# Side-chain swaps in a minibinder against a Eubacteriales serine/threonine protein kinase

The surface this minibinder covers on its target, a serine/threonine protein kinase from Eubacteriales, combines an exposed strand edge, two helical stretches and neighbouring loops. The strand edge offers backbone hydrogen bonds, while the side chains around it mix nonpolar patches with charges.

Target sequence: MDMENERIIKEYIEGDTVYEMVLKDRPLEECLRQVKEMCRLLYAADMNIDYFPTNFIMCDGVLYYVDYECNRYMEEWNFENWGVKYWSKTPEFFKYVEEHP

Starting binder, 94 residues: SNNGNRIYLLMVLDKRALRQGRLRVLVMAVYFTLAEAKRYMRRLARIAGEIVRDAFEGDPNATLDDIEVVIFEYRIDPRTGRPRLLRRYRYKRR

The two are predicted to dock like this:
Amino acid sequence: MDMENERIIKEYIEGDTVYEMVLKDRPLEECLRQVKEMCRLLYAADMNIDYFPTNFIMCDGVLYYVDYECNRYMEEWNFENWGVKYWSKTPEFFKYVEEHP
Amino acid sequence: SNNGNRIYLLMVLDKRALRQGRLRVLVMAVYFTLAEAKRYMRRLARIAGEIVRDAFEGDPNATLDDIEVVIFEYRIDPRTGRPRLLRRYRYKRR
């Protein structure tokens, strides 16, 4: 993803991405609560989204998912098995940081 | 025991993709009251032109009819956690 070409929708949703919140050591408890509610609805509809934390913005207490491709649900690519590892300072998270300064 | 928790899913949908049988969600958020979901729906409607421009990379043929802003109201079964769709609220432009 080209991080230098910000999407206009992200400019109208004022807040930090979850990615930025992880970098800043901000508490993620409410973000995690809301993405789990999203997952409850998505999994029931046989869907996944791209759970990478740059796609989520916390604005005024509401978590927004912006600019998604939706995919058929697969357990190996769901939030718990794939996305959550990027929602904290893990080796996988830092590998991404190194590749996108 | 059958008092379900209500949850509101706000979506902005790409209707061009839907016409082609694909699901592309431009914006999604969960709300726990209808009032908050409707407030944000109205806020998104004010910037719908910018959403269209962004979603379709400035295509001059793209219009507001190429997106849909919708709230899905669900009840969550307290025993199973399964969502049940109760109704939809669509933004109507005119």

The binder's second strand pairs with the target backbone at Y65 and D67. Its sheet covers the target helix carrying E37 and L41, and its second helix reaches target I8 and Y12. All structures and outcomes here are predictions, untested by experiment. Each mutant is built from and compared with the current lead, initially the starting binder.

## 1. R53W and Y74A

With R53W and Y74A, predicted affinity falls. Binder Y74, on the third strand, rests against target L41, which alanine hardly reaches. On the second helix, R53 has no lasting partner, and tryptophan only grazes target I8. Lost cover over L41 is a plausible cause, though neither swap is isolated.

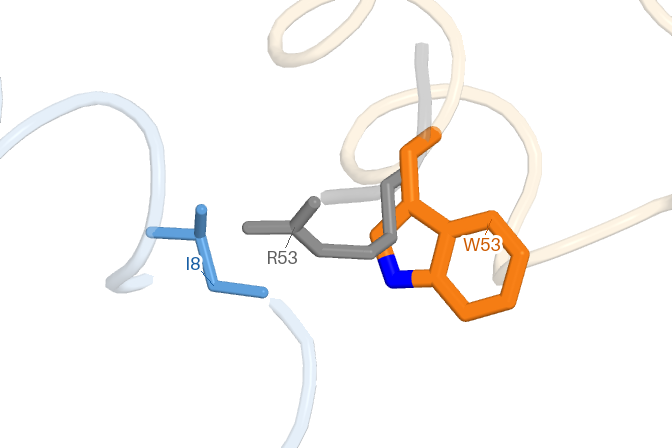
R53W near target I8, with the old side chain gray, the new one orange and target residues blue. These views use one predicted model apiece and draw its polar contacts as dashes; some don't hold up in repeat predictions, and the text doesn't count them.

## 2. I7A, V27W and V30S

This mutant underperforms badly in silico. Binder I7 and V30 normally cover the target helix, at E37/L41 and E37/M38 respectively, while V27 lightly brushes target I9, Y64 and Y65. The mutant cannot be placed reliably, so lost nonpolar packing and crowding by tryptophan are only possible explanations.

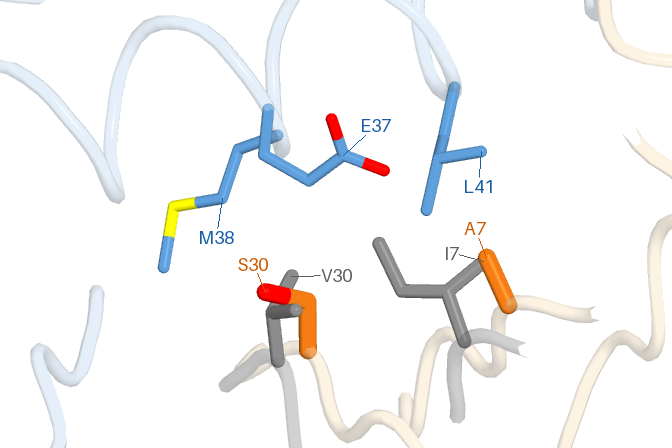
V30S and I7A beside target E37, M38 and L41.

## 3. F32K and D54L

Predicted affinity decreases. Binder loop residue F32 lies against target R33 and E37, whereas lysine finds no stable partner. L54 adds packing with target Y12 but cannot keep aspartate's hydrogen bond to the I8 backbone. Binder V30 also loses target E37, and G81 its hydrogen bond to target R40, suggesting a looser hold along that helix.

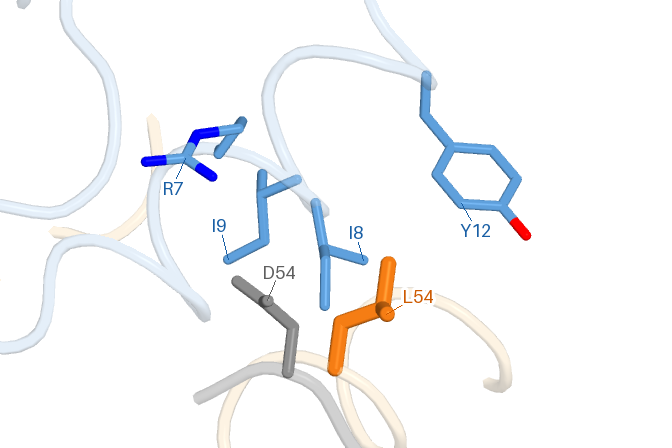
D54L beside target R7, I8, I9 and Y12.

## 4. F32E

On its own, F32E underperforms in silico. Glutamate forms a salt bridge with target R33, replacing the ring's packing against R33 and E37. A charge pair competing with water probably repays too little of what the ring provides.

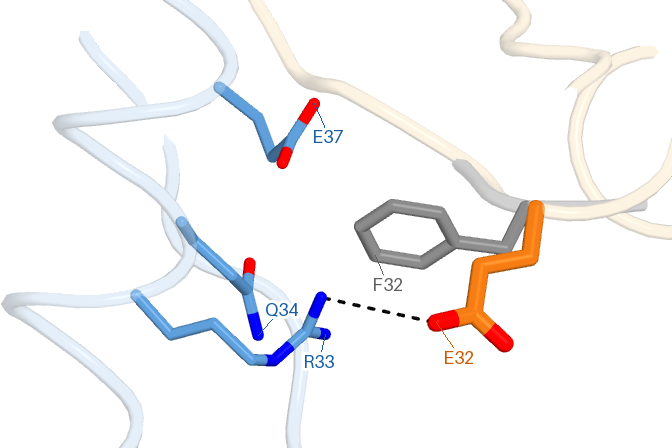
F32E with target R33, Q34 and E37.

## 5. L26S, A29G and Y74R

Predicted affinity falls steeply, and no dependable binding arrangement emerges. In the current lead, L26 pairs with the backbone of target D67, A29 meets target Y64, and Y74 covers target L41. Serine and glycine may loosen the pairing strand, while arginine brings charge to a nonpolar patch. Their shares cannot be separated.

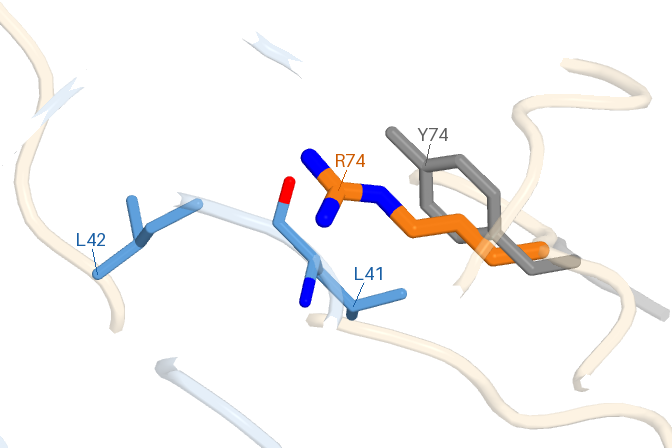
Y74R, overlaid on the earlier design's pose, near target L41 and L42.

## 6. M28L and F32L

Together these swaps bring a large decrease in predicted affinity. Binder M28 reaches from the pairing strand into a hydrophobic pocket lined by target L42, I49 and Y65, and F32 covers target R33 and E37. Leucine preserves nonpolar character but changes shape at both sites. Poor fit is plausible, although the mutant's placement is too uncertain to show it.

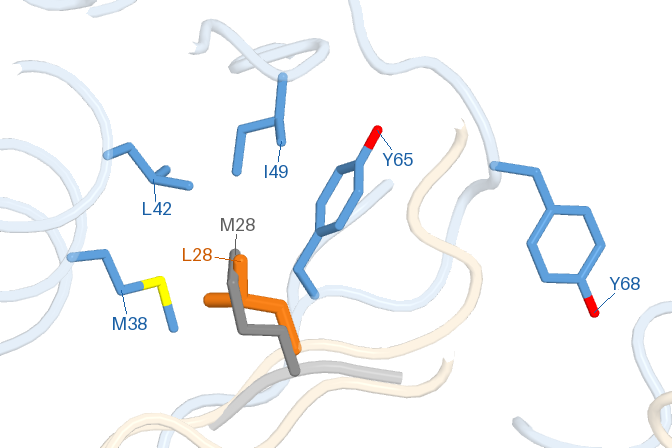
M28L among target M38, L42, I49, Y65 and Y68.

## 7. I7L and E50N

Predicted affinity rises, and this mutant becomes the current lead. On the first strand, L7 keeps isoleucine's contacts with target E37 and L41. On the second helix, N50 retains target Y12 and adds I8, although binder V25 and D54 lose packing with target C70 and I9 respectively. A neutral amide may suit this nonpolar patch better than glutamate, but either swap could be responsible.

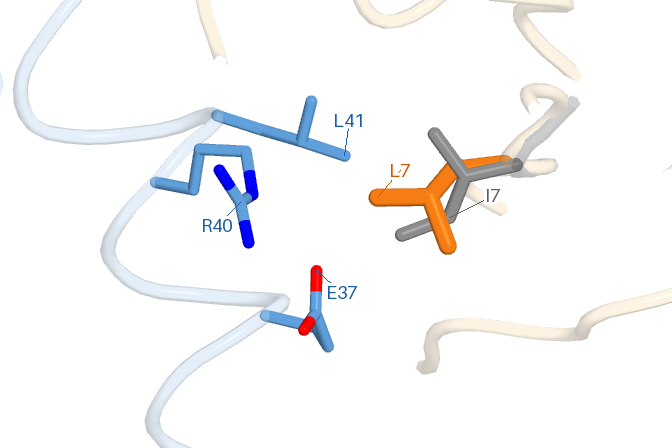
I7L beside target E37, R40 and L41.

## 8. P83R

P83R underperforms heavily in silico. Proline, on the binder's fourth strand, nestles against target L41 and A44; with arginine, the complex has no trustworthy arrangement. A long, charged side chain probably fits this nonpolar spot poorly, and proline's backbone constraint may also matter.

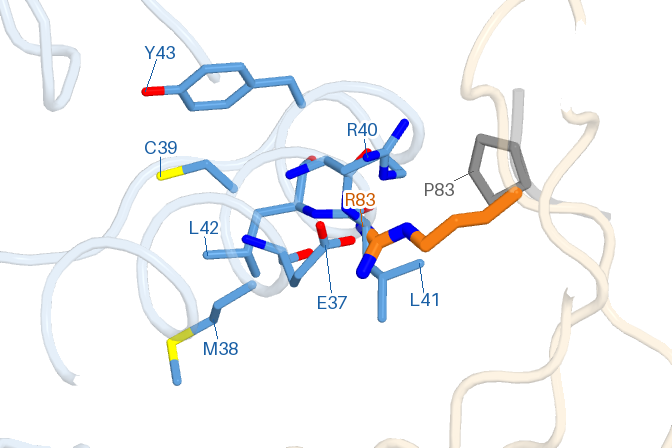
P83R, overlaid on the earlier design's pose, beside target residues E37 through Y43.

## 9. N50W and D54R

Predicted affinity holds about steady, so neither swap is kept. W50 contacts target Y12 but gives up I8. Binder D54, which hydrogen-bonds to target Y68 in the current lead, becomes an arginine with no consistent partner. That bond appears dispensable, unless tryptophan compensates.

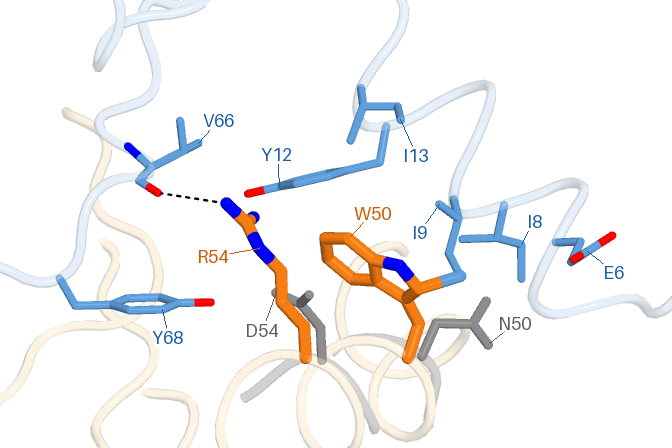
D54R and N50W near target I8, I9, Y12 and Y68.

## 10. V27A and N50E

Here predicted affinity decreases sharply. Binder V27 skims target I9, I13, Y64 and Y65, while alanine retains only a faint contact with Y65. Restoring E50 keeps target Y12 but loses I8. These modest changes do not readily explain so large a loss; valine may also help by stabilizing the strand.

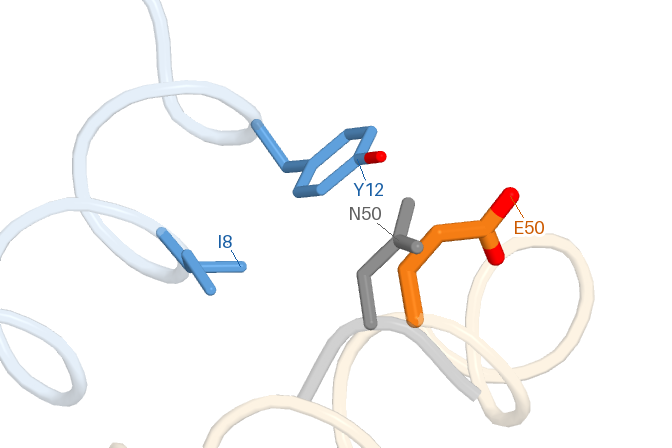
N50E beside target I8 and Y12.

## 11. R24M, M28I and Y40N

This mutant outperforms the current lead in silico and replaces it. In the binder's loop, M24 settles against target Y68, which R24 only brushes. I28 keeps the backbone bond to target Y65 and packing with M38 and Y65, but loses L42 and I49. On the second helix, N40 hydrogen-bonds to target Y64 in place of tyrosine's packing. Binder D54 loses its bond to Y68. The gain belongs to the combination.

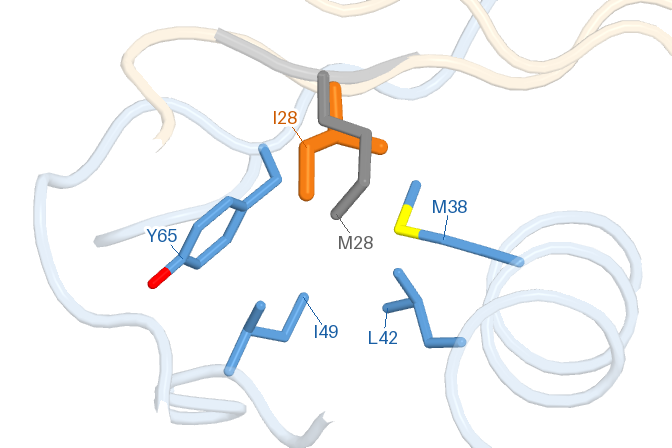
M28I among target M38, L42, I49 and Y65.

## 12. Y31L

With Y31L, predicted affinity increases, and the swap is carried forward. Leucine, on the pairing strand, keeps the contact with target V62 but gives up tyrosine's hydrogen bond to Y64. Binder V27 and N40 now press against Y64, and I28 reaches target L42. The smaller side chain may let its neighbours sit closer.

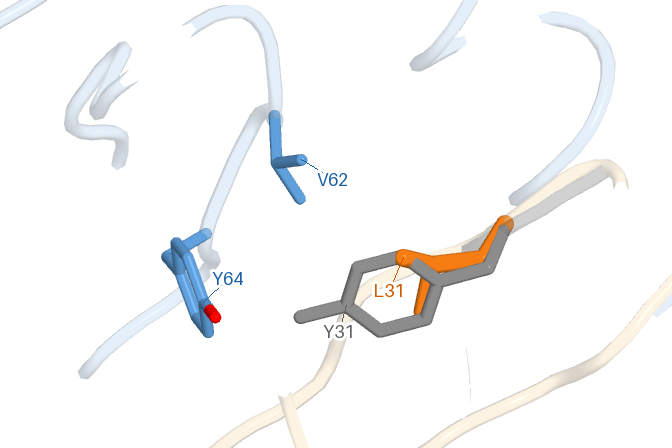
Y31L beside target V62 and Y64.

## 13. I28V, N50M and G81Y

The mutant roughly matches the current lead in silico and is set aside. V28 keeps target M38 and Y65 but falls short of L42 and I49. M50 meets target Y12, as asparagine does. Y81 trades glycine's backbone hydrogen bond to target R40 for a glancing contact. These losses are either inexpensive or offset.

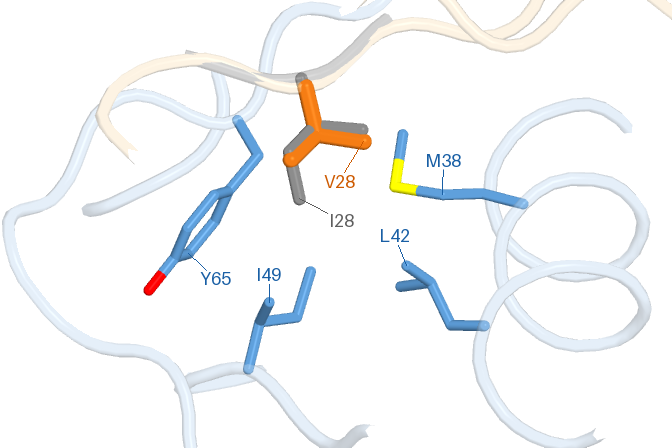
I28V among target M38, L42, I49 and Y65.

## 14. L23A

Predicted affinity is essentially unchanged, and leucine stays. Binder L23 leans on target loop residues M47 and C70, whereas alanine scarcely reaches C70. This loop-to-loop packing seems to contribute little.

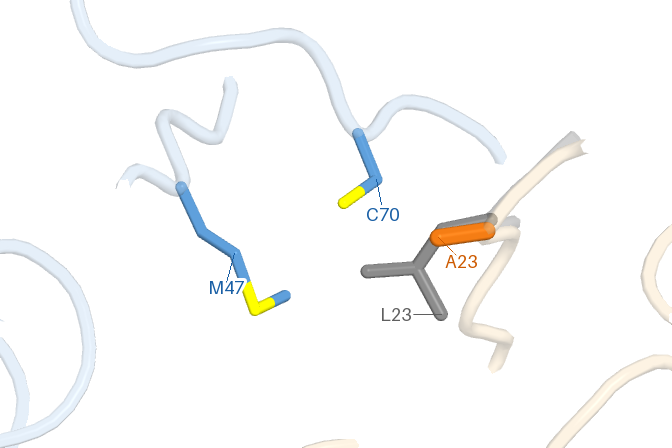
L23A near target M47 and C70.

## 15. L23I and I76V

This pair leaves predicted affinity about level and is not retained. I23 makes only light contact with target M47 and C70, again suggesting a tolerant position. On the third strand, the shorter V76 preserves isoleucine's contact with target R40.

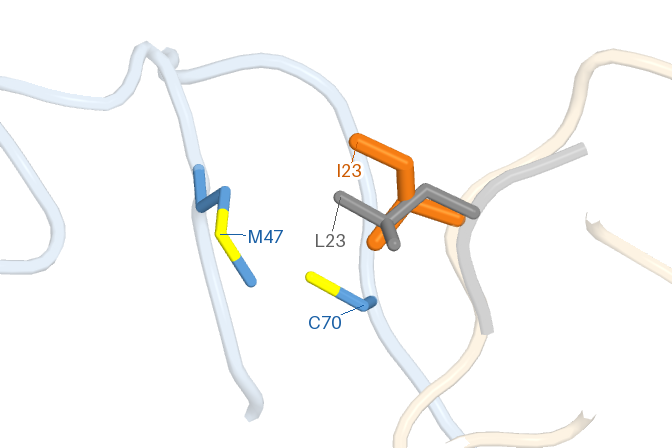
L23I near target M47 and C70.

## 16. F32H

In silico, F32H performs on a par with the current lead, which stays. Phenylalanine spans target R33, Q34 and E37; histidine concentrates on E37, with packing and a hydrogen bond. Binder V25 gains a backbone bond to target E69, while G81 loses its bond to target R40. Given the earlier lysine, glutamate and leucine mutants, a flat ring may be what suits this site.

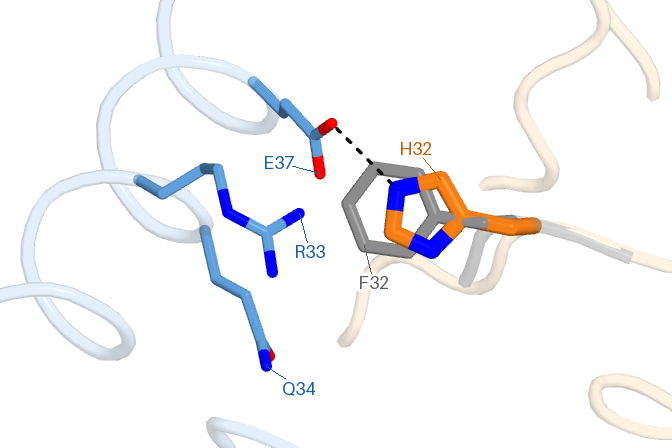
F32H with target R33, Q34 and E37.

## What this target wants from a binder

The best design is mutant 12, carrying I7L, R24M, M28I, Y31L, Y40N and E50N. It far outperforms the starting binder in silico.

Final sequence: SNNGNRLYLLMVLDKRALRQGRLMVLVIAVLFTLAEAKRNMRRLARIAGNIVRDAFEGDPNATLDDIEVVIFEYRIDPRTGRPRLLRRYRYKRR

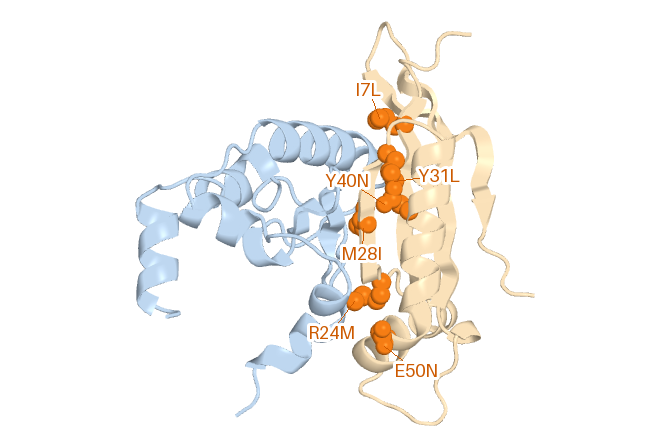
The final complex, with the target pale blue, the binder pale orange and side chains that differ from the start as orange spheres.

The predictions favor a binder strand paired with the target backbone at Y65 and D67 and lined with nonpolar side chains: V27, I28, A29, V30 and L31. Leucine at 31 is the only gain traced to a single swap. Over target L41 they favor a cover of binder L7, Y74 and compact P83, with phenylalanine or histidine at 32 beside target E37. Binder M24 against target Y68, N40 against Y64 and an uncharged residue at 50 against Y12 are supported only in combinations.

Binder position 23 looks tolerant. The predictions argue against arginine at 83 and charge at 32. Less certainly, since those swaps come in groups, they also disfavor trimming side chains at 7, 27, 29 or 74, tryptophan at 27, serine in the pairing strand, and leucine at both 28 and 32.